# Variants of a helical minibinder against an alginate export domain-containing protein

The starting design is a 63-residue minibinder that lays its first helix along the target, with a second helix contributing a smaller patch of contact. The target is an alginate export domain-containing protein from Verrucomicrobiota, possibly a single domain of it.

Target sequence: MRFICAVALLLGLSSVARADTERGNLPVALNSDFEFRKAKIYTLSQNPYVRGQKAPGPADAGKKGLSRSRSVDQEASLNFERSYRLHGAVTGLDQRQRFGQYFDFFWRAKRPSDVTVRFEYKQEKLKAFVQAKEQTYQNVNGTNRSEFRVVGDEYFDDGQVLAWRCLLIEHGRTVAEKRSFLWD

Starting design: SELIRRMILETMIMIWALDIEWQNTDDDYENRKYKRMPYADMEMLYGRMMALKRLLRIVEAMQ

Predicted structure:
Amino acid sequence: MRFICAVALLLGLSSVARADTERGNLPVALNSDFEFRKAKIYTLSQNPYVRGQKAPGPADAGKKGLSRSRSVDQEASLNFERSYRLHGAVTGLDQRQRFGQYFDFFWRAKRPSDVTVRFEYKQEKLKAFVQAKEQTYQNVNGTNRSEFRVVGDEYFDDGQVLAWRCLLIEHGRTVAEKRSFLWD
Amino acid sequence: SELIRRMILETMIMIWALDIEWQNTDDDYENRKYKRMPYADMEMLYGRMMALKRLLRIVEAMQ
Repeated sequence: MRFICAVALLLGLSSVARADTERGNLPVALNSDFEFRKAKIYTLSQNPYVRGQKAPGPADAGKKGLSRSRSVDQEASLNFERSYRLHGAVTGLDQRQRFGQYFDFFWRAKRPSDVTVRFEYKQEKLKAFVQAKEQTYQNVNGTNRSEFRVVGDEYFDDGQVLAWRCLLIEHGRTVAEKRSFLWD
Repeated sequence: SELIRRMILETMIMIWALDIEWQNTDDDYENRKYKRMPYADMEMLYGRMMALKRLLRIVEAMQ
């Protein structure tokens, strides 16, 4: 168990949230050697049909099961994620700590590099305050997956993420960016 | 004021839902950012959000 405890310390990357009220404007040097590929973003909540998991029509806000056009693959993927994330959560308090928003970013480095992935986000109750989480990778090449979570107390206390961007950073310079529609 | 703020938040949540739906689409994901299907609805909701924000500023300036 000695070495497994060290893995839990890596998940403490959420402690970077202390720096999230200010936005570091890192020098930008977008670089074709780095790219975001896809994102997998979902909300896990007590009711799987709550808003933020299904796209409502502009006039159909609040309808349960808002879209019948969601593909069978998307629905199966959401059901799988719910089972996976709630596995071993016995009490309502355990489950509450797993509810919230999950952000999986897939990205590629076309050459070996040291990369910091920085996820910046704004939550509904914190207005313009920008929060951030970072994960650092050394000597990576090829396709990588980075996951960020806004779950449990962070989610319930300050509300859902409504705007975000994700940055790939090499040597203190932003080399790739992916952002939500509302990011500004 | 409170009603207007609630309407702004609800509009942002609708934009969020549409944005996330197309972000999660697997096919041709590098080109999805340029597809127009979710952008037409998102631009309409964004216009609504901006109009509500302008209305809120007007109401607060009257106080």

All structures and binding effects here are model predictions, and experiments might show something different.

On the binder's first helix, W16 lies against target I41, F103, V161, L162 and W164. Binder M12 and I15 share target L182, while binder D19 and N24 hydrogen-bond to the target backbone at F181 and I41, respectively. From the second helix, M42, Y46 and M49 cover the target's F181–L182 pair. Each step is compared with the current lead, initially this design.

## L18M

L18M leaves predicted affinity essentially unchanged and is not retained. On the first helix, leucine has no consistent target partner, and methionine only grazes target P56, apparently too lightly to matter.

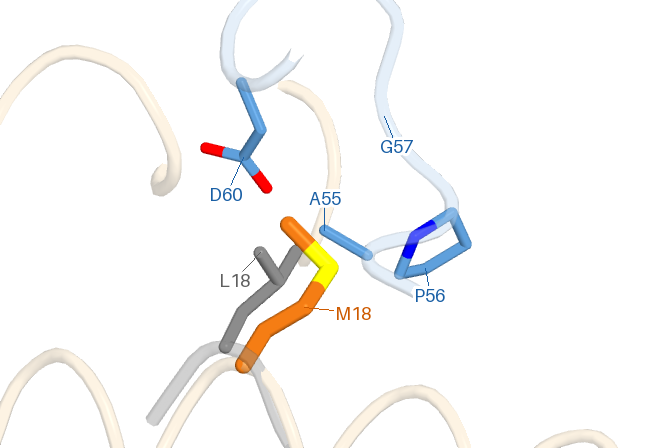
L18M, with the old side chain in gray, the new one in orange and target A55, P56, G57 and D60 in blue. These views use one predicted model apiece and draw its polar contacts as dashes; a bond that most other predictions lack is treated as absent in the text.

## D19L

D19L is predicted to weaken binding severely. The aspartate rests against target S180 and F181 and hydrogen-bonds to the F181 backbone. Leucine is similarly branched but cannot form that bond, a likely reason why the variant has no reliable placement on the target.

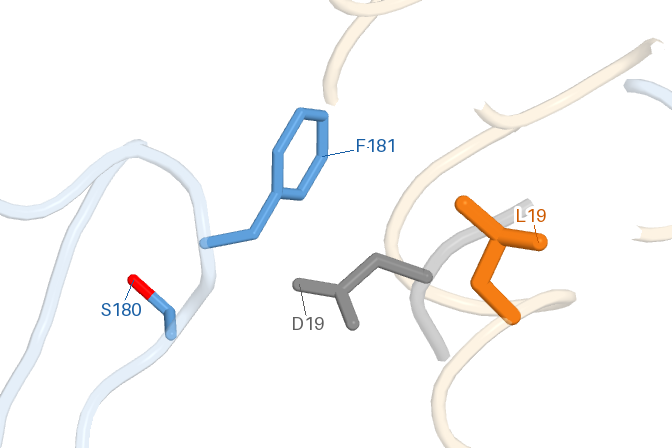
D19L beside target S180 and F181.

## D19K

D19K underperforms the current lead by a wide margin in silico. Again the model cannot settle on a bound arrangement. Lysine is long, positive and unable to accept a hydrogen bond, so both replacements suggest that this site needs a short acceptor. D19 stays.

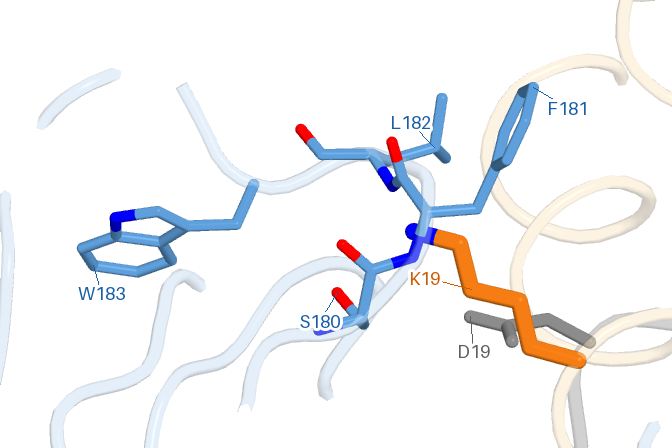
D19K, overlaid on the earlier design's pose, with target S180, F181, L182 and W183.

## W16T

W16T is predicted to strengthen binding, and this variant becomes the current lead. Tryptophan's broad hydrophobic contact gives way to a threonine that sits against target L162 and hydrogen-bonds to its backbone, and the binder repositions. A small hydroxyl-bearing side chain may let the helix seat better while satisfying a polar group on the target strand.

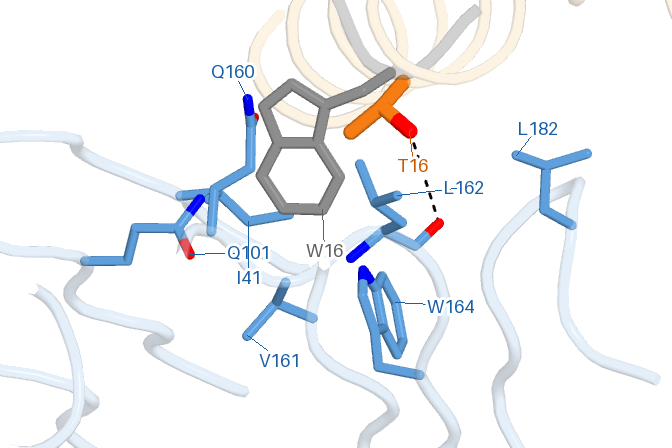
W16T among target residues including I41, V161, L162 and W164.

## E10Q/M42L

E10Q/M42L is predicted to be tolerated, without benefit, and the pair is not carried forward. Position 10, on the first helix, has no lasting target contact in either form. On the second helix, leucine takes over methionine's contact with target F181, consistent with either aliphatic side chain suiting that ring.

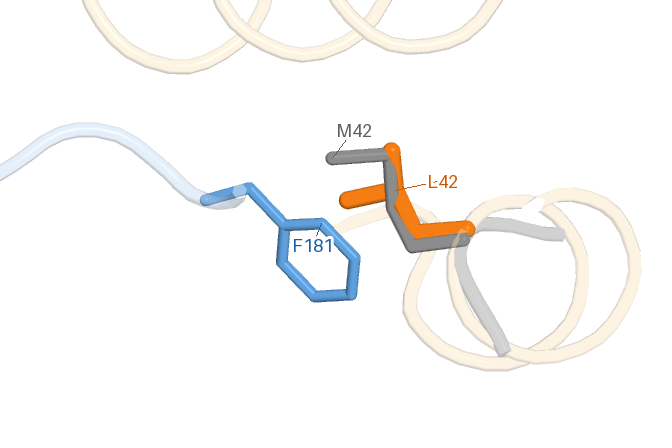
M42L beside target F181, with the old binder overlaid on the new pose.

## N24M

With N24M, predicted affinity is lower, so asparagine remains. In the current lead, binder N24 hydrogen-bonds to the backbone of target I41 and, through its own backbone, to target K40. Methionine makes neither bond and merely brushes target K38 through I41.

As the binder shifts, its Q23 gains a backbone-to-backbone hydrogen bond with target A39, but its T16 loses packing against target L162. The new bond seems insufficient to offset the losses.

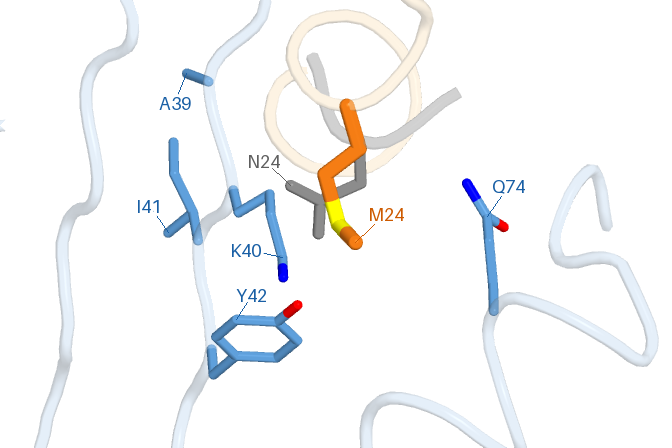
N24M with target A39, K40, I41, Y42 and Q74.

## D26S

By the model, D26S is about as likely to bind as the current lead, which stands. This binder loop position goes from a glancing contact with target K38 to no persistent contact, suggesting that its negative charge contributes little here.

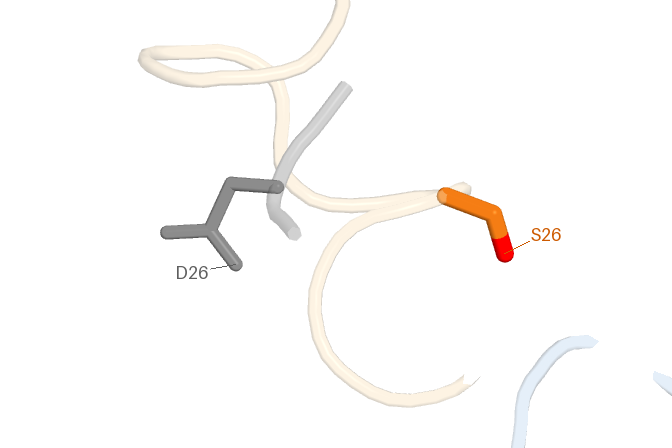
D26S, with the old binder overlaid on the new pose and no target residue near enough to draw.

## Y46R

Y46R performs on a par with the current lead in silico and is set aside. Both side chains reach from the second helix to target F181. Arginine's aliphatic stem and flat guanidinium group can plausibly stand in for the tyrosine ring.

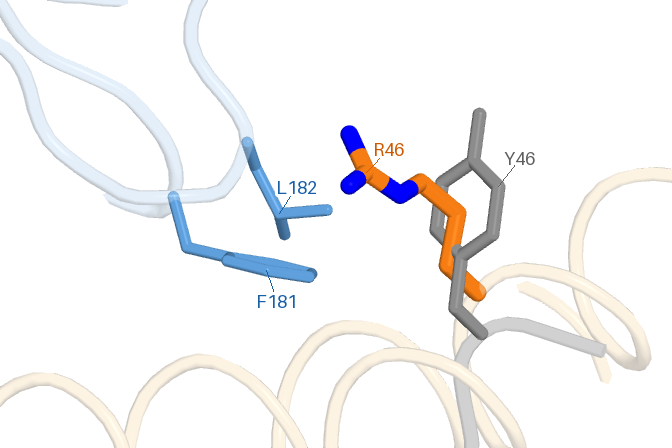
Y46R next to target F181 and L182.

## R48L

R48L has no appreciable effect on predicted affinity and is not kept. Neither residue at this second-helix position engages the target consistently, which may be why removing the charge matters little.

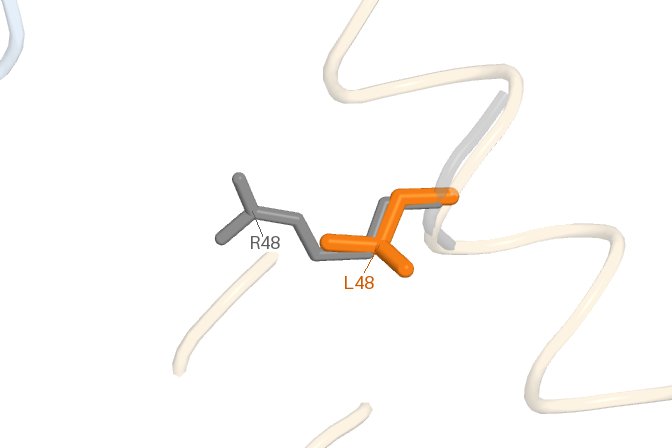
R48L, with the old binder superimposed on the new pose and no target residue in drawing range.

## R48W

R48W is predicted to be neutral, leaving the current lead in place. Tryptophan also finds no stable partner. In the shifted pose, binder E43 meets target F181, and binder Y46 lies against target R23 and hydrogen-bonds to it, yet these additions bring no computed advantage.

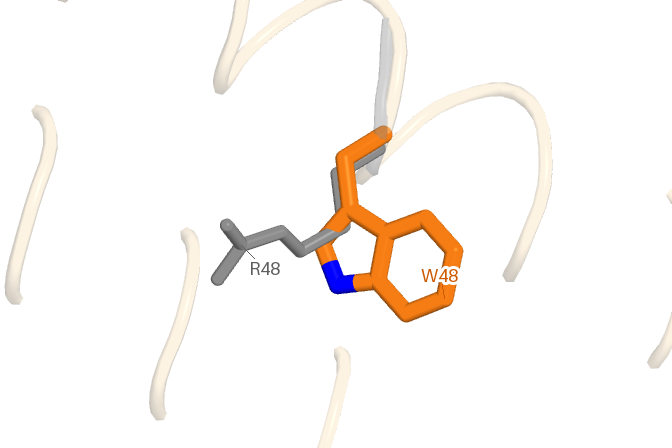
R48W, with the old binder placed on the new pose and no target residue close enough to show.

## A17I/D41Y

A17I/D41Y outperforms the current lead in silico, and both edits are carried forward with W16T. Neither original residue has a regular target contact. Now I17, on the first helix, skims target G52, Q53 and K54, while Y41, on the second, rests on target loop residue G57. The binder also shifts, bringing its Y39 and E43 against target F181.

Glycine leaves its backbone accessible to an aromatic ring, and isoleucine reaches farther than alanine. Either feature, or the change in pose, could help, but this step cannot separate their contributions.

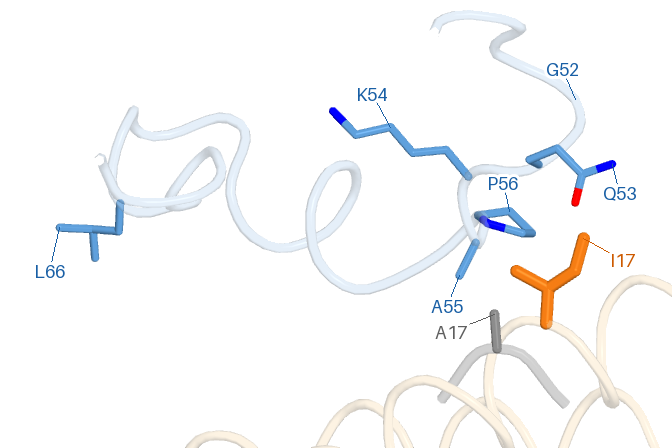
A17I with target G52, Q53, K54, A55, P56 and L66.

## T16I

T16I is predicted to be highly damaging, and threonine is retained. The variant yields no dependable bound structure. Isoleucine keeps threonine's branching but adds bulk and lacks the hydroxyl for bonding to the backbone of target L162. Since the starting tryptophan docks without that bond, its loss is probably only part of the explanation: isoleucine may offer neither threonine's polar anchor nor tryptophan's extensive packing.

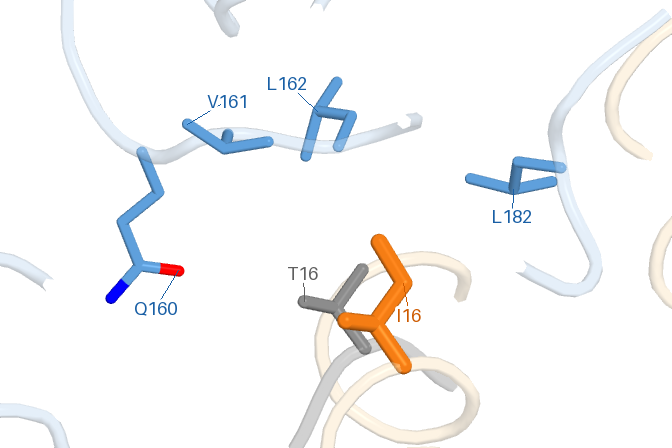
T16I with target Q160, V161, L162 and L182.

## P38L

P38L makes the design more likely to bind, by the model, and joins the current lead. Neither residue holds a contact with the target, so direct interactions do not explain the gain. Replacing proline may regularize the second helix and alter how it sits.

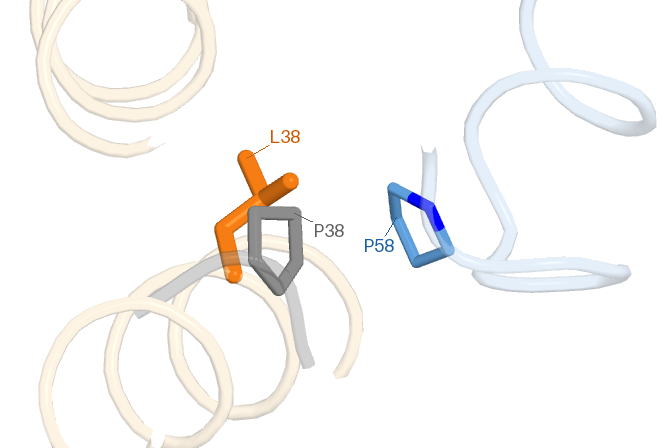
P38L near target P58.

## E10K

Predicted affinity holds level with E10K, which is not adopted. Neither glutamate nor lysine maintains a target contact. Together with the earlier glutamine variant, this suggests that charge matters little at binder position 10.

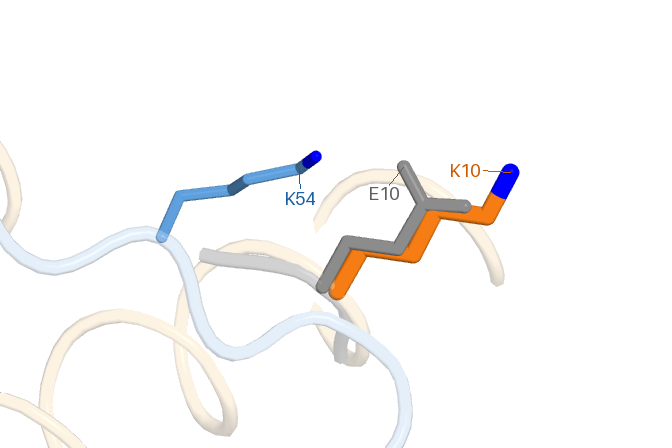
E10K near target K54.

## Y34A

Y34A is predicted to be tolerated but does not displace the current lead. Shortening this second-helix side chain removes its contact with target L66, while binder Y41 regains contact with target G57 as the pose adjusts. The lost packing may be minor, or the adjustment may compensate.

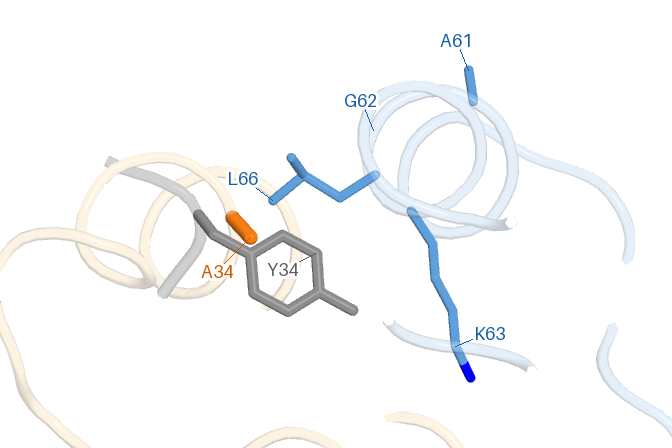
Y34A with target A61, G62, K63 and L66.

## I15W

I15W sharply lowers predicted affinity and is discarded. Tryptophan touches target F181 and L182 just as isoleucine does, but the binder moves. Its T16 and D19 lose their hydrogen bonds to the target backbone, and its M12 leaves target L182. The larger ring probably pushes the first helix out of position, a cost that a new contact between binder E21 and target A55 does not appear to repay.

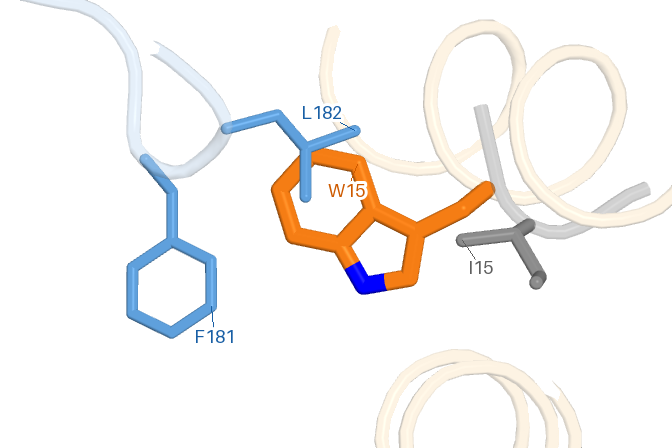
I15W against target F181 and L182.

## E21D

E21D matches the current lead in silico and is not taken up. Shortening this first-helix acid trades a faint contact with target R70 for a faint one with target Q74, and neither seems important.

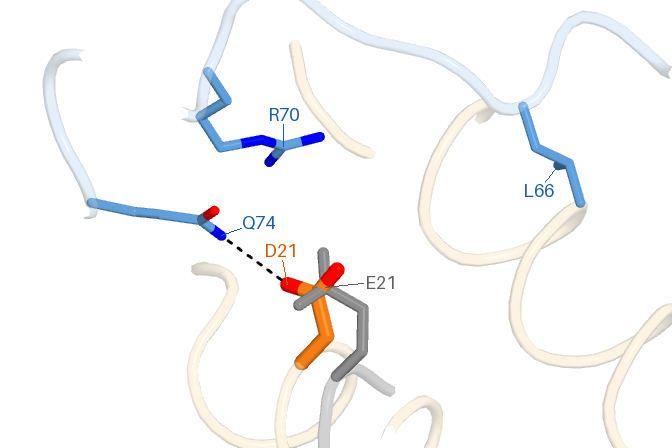
E21D with target L66, R70 and Q74.

## W16T/A17I/P38L/D41Y

The best design in the series carries W16T/A17I/P38L/D41Y. It far outperforms the starting design in silico, and its interface is predicted with confidence.

Final design: SELIRRMILETMIMITILDIEWQNTDDDYENRKYKRMLYAYMEMLYGRMMALKRLLRIVEAMQ

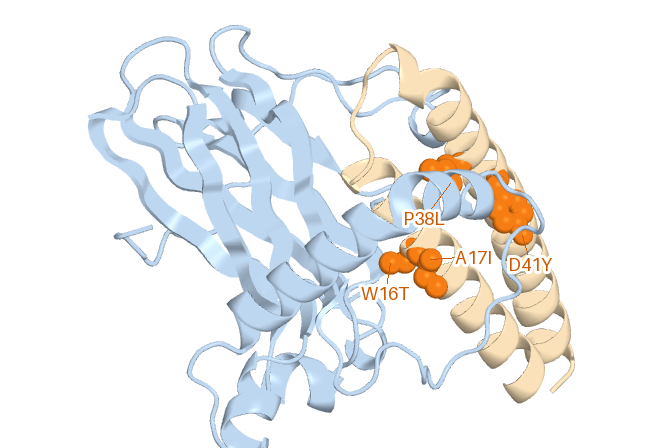
The whole final complex, with the target in pale blue, the binder in pale orange and side chains that differ from the start as orange spheres.

For this target, the predictions favor a first helix anchored by hydrogen bonds to the target backbone: threonine at binder position 16 for target L162, aspartate at 19 for target F181, and asparagine at 24 for target I41. Around these, binder M12, I15 and I20 supply hydrophobic packing against target L162, F181, L182 and I41, although M12 and I20 are not varied here.

On the second helix, binder Y39, M42, E43, Y46 and M49 gather around target F181 and L182. This patch appears more permissive, accepting leucine at 42 and arginine at 46. The predictions also favor leucine over proline at binder position 38, and I17 with Y41 as a pair, whereas the edits tried at 10, 18, 21, 26, 34 and 48 make little difference.

What the predictions disfavor is replacing the compact polar residues at binder positions 16, 19 and 24 with hydrophobic ones, placing lysine at 19, or enlarging I15 enough to disturb the neighboring hydrogen bonds.